Reading an antibody interface on an Mth938-like domain

The surface this antibody covers has an exposed strand edge on one side, a helix through the middle, and another patch of strands and loops beyond it. It belongs to an Mth938-like domain-containing protein from Legionellaceae. The binder is an Fv, a paired heavy and light variable domain.

Target sequence: MEIQLESTEPHTIRSYSDQSVLVSDKTLYHSCIISRQSIQTTWPIHTIEELTVDHLAALLQDKPDVIILGHTGKPTLLPHIASELSKQKIGIECMPLGAACRTFNVLLSEHRAVVLGIILAG

Starting design: VH: EVQLVESGGGLVQPGGSLRLSCAASGFTSDIYEIHWVRQAPGKGLEWVASIFPVNNLTSYADSVKGRFTISADTSKNTAYLQMNSLRAEDTAVYYCARVDFTPGFILSLVPTDFYWGQGTLVTVSS VL: DIQMTQSPSSLSASVGDRVTITCRASQSISNDLAWYQQKPGKAPKLLIYSANTLQSGVPSRFSGSRSGTDFTLTISSLQPEDFATYYCQQDFYTPWTFGQGTKVEIK

Computed backbone of the complex, before any changes:
């Protein structure tokens, strides 16, 4: 599949900073979950270290094949969560916020079932 | 063979505007990111902004947010930095830098190569 | 933002000396650290990327290493053309941040 440089997907990420993300002409200042289908703005998590199995329901709402978690902290692995999602054939990867936004935009343009979790300290 | 060439620098009064260009040639990767980095006279290097061409994903340093706009025209292999409301502290040599990535072989994109242009001088002075 | 603390700010050395420059990141950045050489009036020149990988065309007297959040650039035998200012840079995330620079001068 050819990578498209422009996307008609309304939920692609337009801009980001350490404190915010711009999507659908709205600047979001708090942790959120973004997919082709929805933008969830009430995700009560502020650091990647807070993420537990109980937080997975919100990430799984739109039935992803792949979950990307973007954050502004130090490199982090989620081995317990990754193991749980692997049982359902769902991949998860944590990365810096910029890398997460780039990866999400590429996967969305390839029509993948991807969910982006954005973790902001605010 | 690969080359980045900045242009558009010059002398401008405070409150004025300039548009910088970064023309790329010889590159073969479709997955890349363009950065602007500046260096004030006698000072170190400061990151300014970046653009990733998939949906023109941008990011800005706090010092320029709201005043500068980075953009790209992929058909011309050129990135731009529109600088508005210029201040004396924006005086610097502005470098264009390019990061190429491995195609989405796995989930994360991996930077593979870094390139820099030779810079263009912007002087903001009364 | 990730602070990059580079030391020393300057040093004097003789041709043939072993020179080391250190850079400390304020958090883990994996191996996402580059070293640049810059001469007056010139663009930065990439020497080392990914902490310890030598850029093509850079002399083998340059090397890099990492220990946790501490990174080191080593010039094993200083040459006359090595007079310059050296910068470290993290590319783990944006904003990219640079060390303050180390000016290397002949004694």
């Amino acid at each position: 599949m050819e990578i498209q440089l422009e996307s008609t997907e309304p939920h692609t990420i337009r801009s980001y900073s350490d404190q915010s993300v711009l999507v659908s002409d709205k600047t979001l200042y708090h942790s959120c979950i973004i997919s082709r289908q929805s933008i969830q703005t009430t995700w009560p998590i502020h650091t990647i270290e807070e993420l537990t199995v109980d937080h997975l329901a919100a990430l799984l709402q739109d039935k992803p094949d792949v979950i990307i978690l973007g954050h502004t902290g130090k490199p982090t692995l989620l081995p317990h969560i990754a193991s749980e999602l692997s049982k359902q054939k769902i991949g998860i990867e944590c990365m810096p916020l910029g890398a997460a936004c780039r990866t999400f935009n590429v996967l969305l343009s390839e029509h993948r079932a991807v969910v982006l979790g954005i973790i902001l300290a605010g | 063979e690969v080359q980045l060439v900045e242009s558009g620098g010059g002398l401008v009064q405070p409150g004025g505007s300039l548009r910088l260009s970064c023309a790329a040639s010889g590159f073969t990767s479709d997955i890349y990111e363009i950065h602007w980095v500046r260096q004030a006279p006698g000072k170190g290097l400061e990151w300014v902004a970046s653009i990733f061409p998939v949906n023109n994903l941008t990011s800005y340093a706090d010092s320029v947010k709201g005043r500068f706009t980075i953009s790209a025209d992929t058909s011309k292999n050129t990135a731009y930095l529109q600088m508005n409301s210029l201040r004396a502290e924006d005086t610097a040599v502005y470098y264009c830098a390019r990061v190429d990535f491995t195609p989405g072989f796995i989930l994360s994109l991996v930077p593979t190569d870094f390139y820099w242009g030779q810079g263009t001088l912007v002087t903001v002075s009364s | 933002d990730i602070q990059m603390t580079q030391s020393p700010s300057s040093l004097s050395a003789s041709v043939g000396d072993r020179v080391t420059i250190t850079c400390r990141a304020s958090q883990s950045i994996s191996n996402d650290l580059a070293w640049y050489q810059q001469k007056p009036g010139k663009a930065p020149k990439l020497l080392i990327y990914s902490a310890n990988t030598l850029q093509s065309g850079v002399p083998s007297r340059f090397s890099g290493s990492r220990s946790g959040t501490d990174f080191t650039l080593t010039i094993s035998s200083l040459q006359p053309e090595d007079f310059a200012t050296y910068y470290c840079q993290q590319d783990f995330y944006t904003p990219w941040t640079f060390g303050q620079g180390t000016k290397v001068e002949i004694k």

Residues are numbered sequentially along each chain, without an antibody numbering scheme. Binder residues are marked heavy or light. Each variant is built on the best design so far, the current lead, and compared with it. Every structure here is computed rather than measured, as is every verdict on whether a change helps, hurts or preserves binding.

Heavy Ser59, in CDR-H2, rests against the target's Tyr16 and hydrogen bonds to its backbone. Consider heavy S59A, which tends to leave predicted binding about where it was. Alanine gives up the hydrogen bond but still touches Tyr16, suggesting that the hydroxyl is dispensable. The starting design remains the lead.

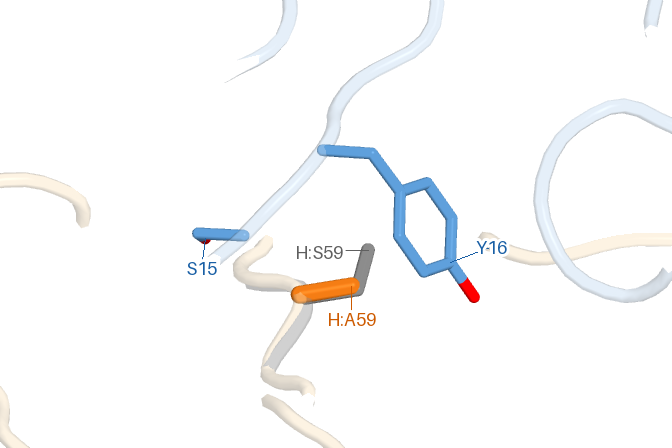
Heavy S59A beside the target's Ser15 and Tyr16, with the old side chain in gray, the new one in orange and the target's residues in blue. Each close-up shows one of several predicted models, with close polar atoms joined by dashes; the discussion ignores those that don't recur across predictions.

Heavy L57K changes a CDR-H2 leucine that nestles between the target's Ile13 to Tyr16 stretch and its helix residues Cys101 and Arg102. By the model's reckoning, this variant is a far weaker binder than the current lead. No reliable bound arrangement emerges. Lysine probably puts a charge into a site suited to hydrocarbon, and close to a positive arginine.

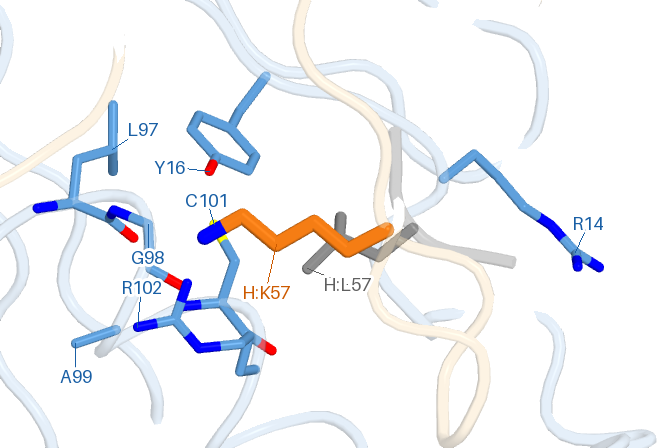
Heavy L57K laid onto the earlier design's pose, near the target's Arg14, Tyr16, Cys101 and Arg102.

Heavy S59G removes the whole side chain of the serine that meets the target's Tyr16. Our model suggests that this severely hinders recognition, and it cannot place the antibody with confidence. Since alanine is tolerated, the first side-chain carbon seems to matter, either for touching Tyr16 or for keeping the backbone less flexible than glycine would.

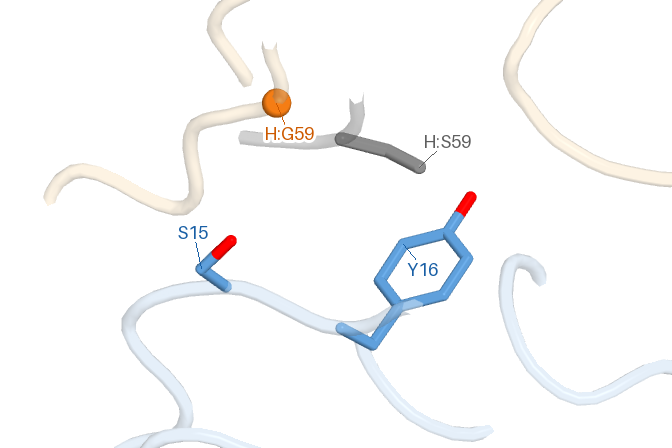
Heavy S59G with the target's Ser15 and Tyr16.

In CDR-H3, heavy L107Y replaces a leucine lying on the target's Val66, Ile68 and Glu93. As a result, predicted affinity is gained. Tyrosine keeps those contacts, reaches the target's Gly91 and Leu107, and adds a hydrogen bond from its backbone to Glu93. Heavy Ser108 now touches the target's Met95, while heavy Asn55 and Thr74 lose contacts near the target's N-terminus. The broad ring likely covers this largely nonpolar patch more fully. This variant becomes the current lead.

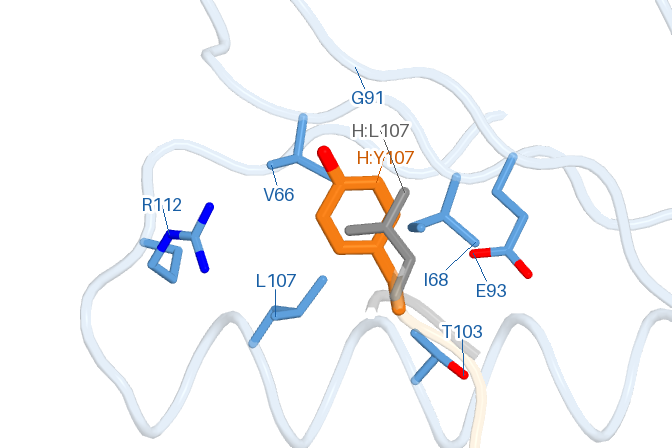
Heavy L107Y among the target's Val66, Ile68, Gly91, Glu93 and Leu107.

Heavy Y107Q swaps that ring, spread across the target's Val66, Ile68, Gly91, Glu93 and Leu107, for a flexible amide. With this change, the binder is expected to bind less tightly. Glutamine touches only Val66, and the backbone bond to Glu93 disappears. The ranking of tyrosine above both leucine and glutamine suggests that broad nonpolar coverage counts here, and the lead keeps its tyrosine.

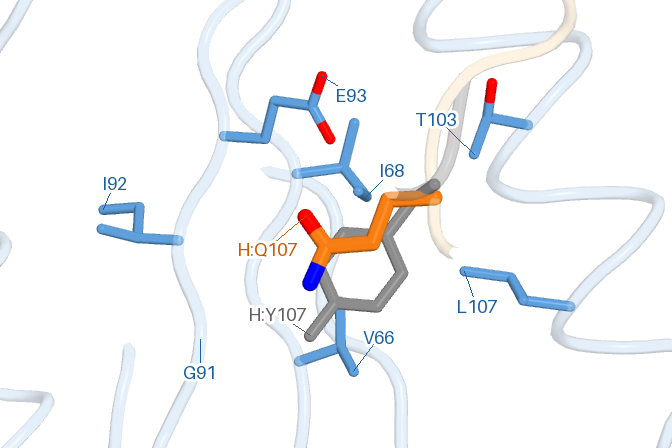
Heavy Y107Q with the target's Val66, Ile68, Glu93 and Leu107.

Heavy Thr58 pairs its backbone with the target's strand at Arg14 and Tyr16, while its hydroxyl bonds to Ser15 and the backbone of Arg14. Consider heavy T58M, which tends to worsen predicted binding sharply. The bonds made by its backbone survive, but both made by the hydroxyl are gone. Those side-chain bonds appear important, and threonine's natural preference for strands may also help.

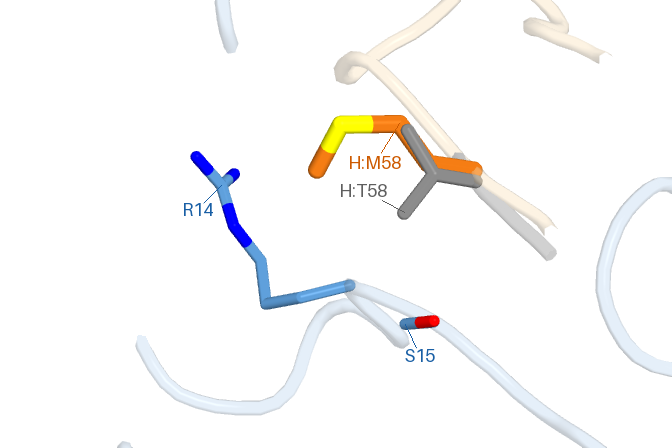
Heavy T58M next to the target's Arg14 and Ser15.

Heavy L57Y puts an aromatic ring in place of the leucine enclosed by the target's Ile13, Ser15, Tyr16, Cys101 and Arg102. By the model's reckoning, the variant is a much weaker binder than the current lead, with no dependable complex to inspect. The space between strand and helix is plausibly too tight for tyrosine.

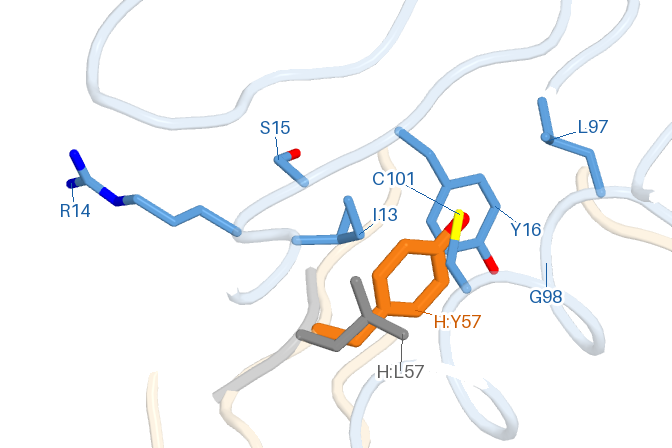
Heavy L57Y laid onto the earlier design's pose, near the target's Ile13, Ser15, Tyr16 and Cys101.

Heavy L57I keeps the size and greasiness of that same leucine between strand and helix, moving only its branch point. Our model suggests that this greatly hinders recognition, and the antibody's placement becomes uncertain. Isoleucine branches right beside the backbone, where it may crowd its neighbors. Together with lysine and tyrosine, it points to a site that selects for leucine's particular shape.

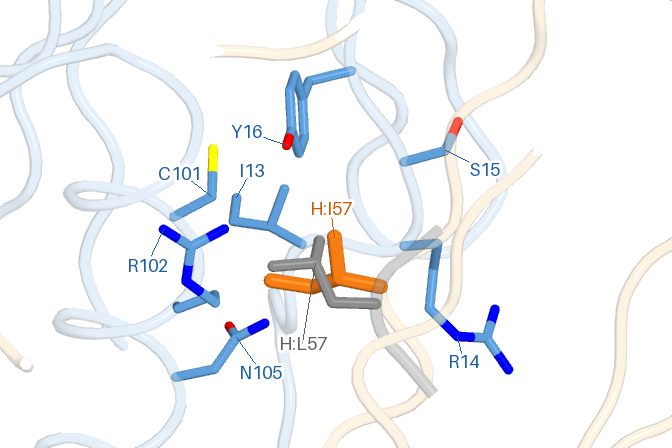
Heavy L57I among the target's Ile13, Tyr16, Cys101 and Arg102.

Heavy E33G removes the CDR-H1 glutamate that forms a salt bridge with the target's Arg102. As a result, a great deal of predicted affinity is lost, and the model settles on no convincing complex. The arginine probably needs a countercharge when the antibody covers it, although glycine could also loosen the binder's own structure.

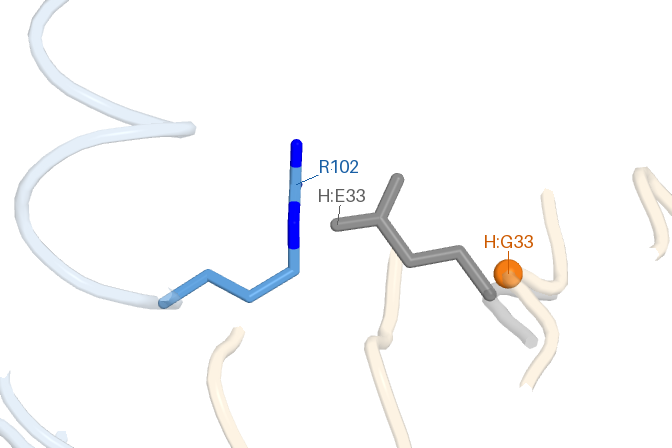
Heavy E33G laid onto the earlier design's pose, facing the target's Arg102.

Heavy L109S puts a small polar residue in place of a CDR-H3 leucine that leans on the target's Arg102 in the current lead. With this change, the binder is expected to bind far less tightly. There is no trustworthy structure to examine. Leucine may shelter the arginine's hydrocarbon stem or support the loop's shape, and serine would do either job poorly.

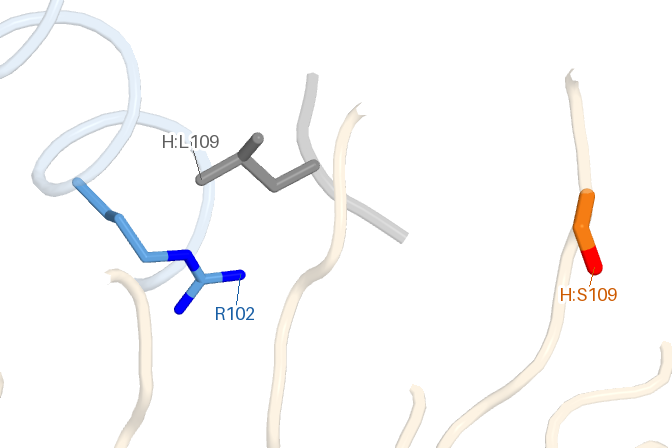
Heavy L109S laid onto the earlier design's pose, beside the target's Arg102.

Heavy Asn55, in CDR-H2, now sits against the target's helix at Asn105. Consider heavy N55K, which tends to worsen predicted binding greatly. The model finds no secure way to seat this variant. A long, positive side chain may be hard to accommodate so near the helix and its Arg102.

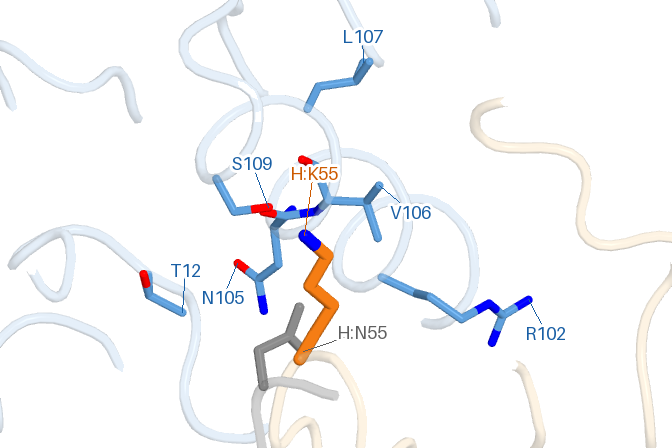
Heavy N55K laid onto the earlier design's pose, near the target's Thr12, Arg102, Asn105 and Val106.

In CDR-L3, light T94Y replaces a threonine that hydrogen bonds to the target's Tyr16. By the model's reckoning, this variant is a far weaker binder than the current lead. The new ring touches Tyr16 but makes no hydrogen bond to it. The damage spreads across chains: heavy Thr58 loses bonds to the target's Ser15 and Tyr16, and heavy Ser59 loses its packing against Tyr16. The extra bulk seems to pry CDR-H2 from the strand edge.

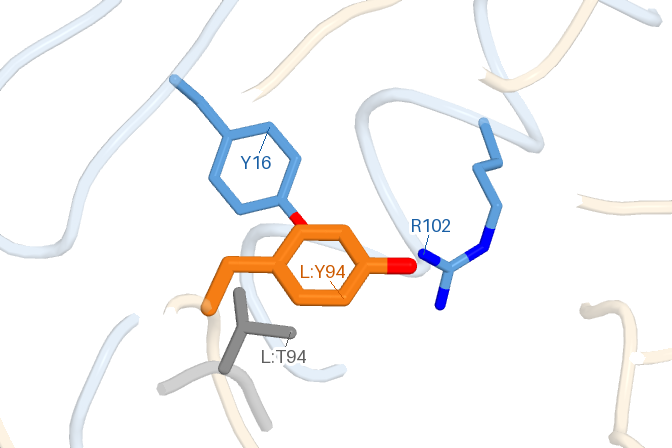
Light T94Y with the target's Tyr16 and Arg102.

Heavy N55S shortens the asparagine resting on the target's Asn105. Our model suggests that this enhances recognition. Serine keeps the contact and adds a hydrogen bond to Asn105, while light Tyr93 gains one to the backbone of the target's Thr72. Set beside lysine and asparagine, a compact polar group seems to fit this spot best. The change joins heavy L107Y in the current lead.

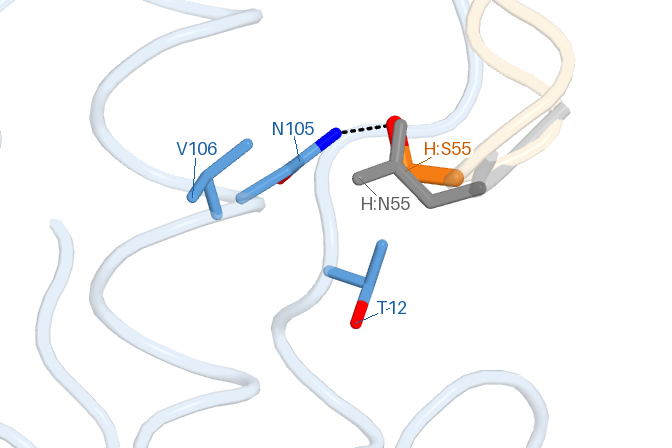
Heavy N55S near the target's Thr12, Asn105 and Val106.

Heavy S108R lengthens a CDR-H3 serine that touches the target's Met95 and bonds to Glu93 through both backbone and side chain. As a result, predicted affinity is gained. Arginine keeps the backbone bond and lies across the target's Met95, Pro96 and Ala99. The serine's side-chain bond is lost, as is the bond from light Tyr93 to the target's Thr72. No salt bridge with Glu93 appears, so the benefit more likely comes from the long side chain's packing. This variant becomes the current lead.

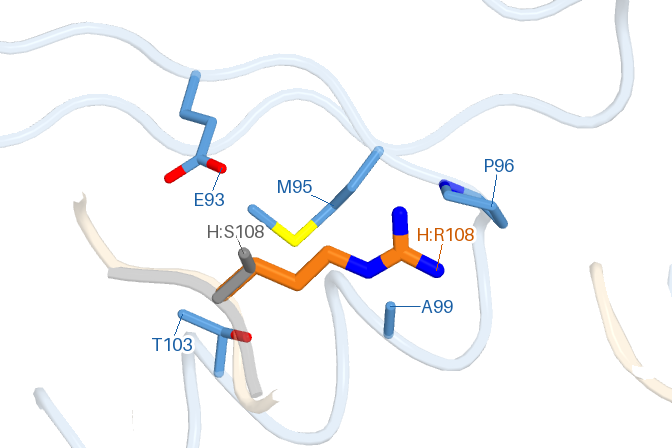
Heavy S108R with the target's Glu93, Met95, Pro96 and Ala99.

Heavy S59W brings the largest side chain to the serine that packs against and bonds to the target's Tyr16. With this change, the binder is expected to bind much less tightly. The antibody shifts on the target, and tryptophan leaves Tyr16 to bond with the backbone of Arg14. Heavy Ser55 loses its original grip on the target's Asn105, and heavy Glu33 no longer packs against Arg102. Taken with alanine and glycine, this suggests that the position needs a side chain, but a small one.

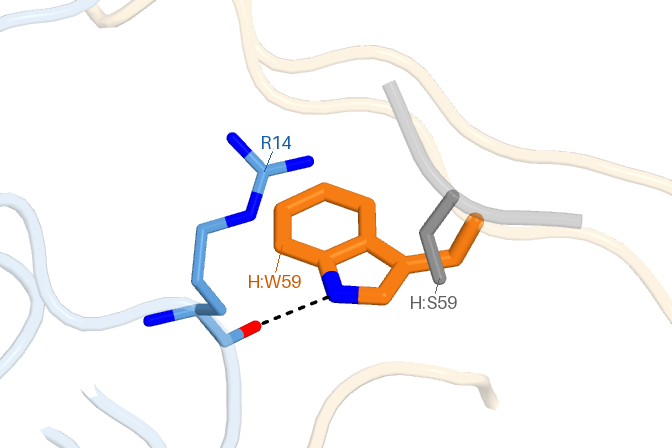
Heavy S59W near the target's Arg14, with the old binder laid onto the new pose.

The best design overall carries heavy N55S/L107Y/S108R. It is predicted to bind far better than the starting design, with a confidently modelled interface.

Final design: VH: EVQLVESGGGLVQPGGSLRLSCAASGFTSDIYEIHWVRQAPGKGLEWVASIFPVSNLTSYADSVKGRFTISADTSKNTAYLQMNSLRAEDTAVYYCARVDFTPGFIYRLVPTDFYWGQGTLVTVSS VL: DIQMTQSPSSLSASVGDRVTITCRASQSISNDLAWYQQKPGKAPKLLIYSANTLQSGVPSRFSGSRSGTDFTLTISSLQPEDFATYYCQQDFYTPWTFGQGTKVEIK

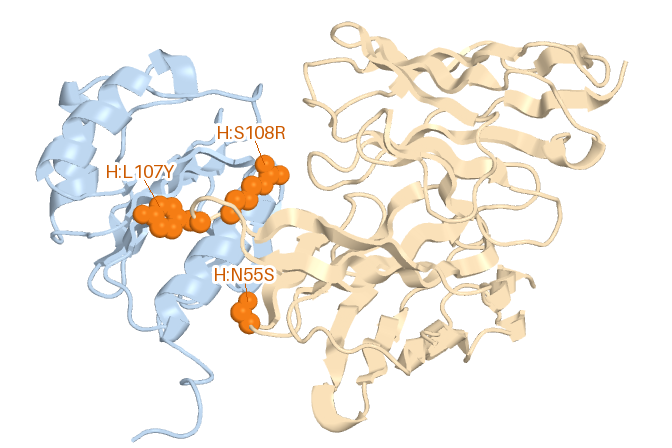
The whole final complex, with the target in pale blue, the binder in pale orange and the side chains that differ from the start as orange spheres.

The predictions favor a close, conservative fit where the target's strand edge meets its helix. That means leucine at heavy 57, threonine at heavy 58 to bond along the strand, serine or alanine at heavy 59, and a compact hydrogen-bonding residue at light 94 for the target's Tyr16. Around the target's Arg102, they favor keeping the negative charge of heavy Glu33 and the nonpolar bulk of heavy Leu109.

The room for predicted gains lies to either side: a small polar residue at heavy 55 for the target's Asn105, an aromatic ring at heavy 107 over Val66 and Ile68, and a long side chain at heavy 108 across Met95, Pro96 and Ala99. The changes to avoid are extra bulk along the strand edge, lysine at heavy 55 or 57, altered branching at heavy 57, glycine at heavy 33 or 59, and polar replacements that give up nonpolar coverage in CDR-H3.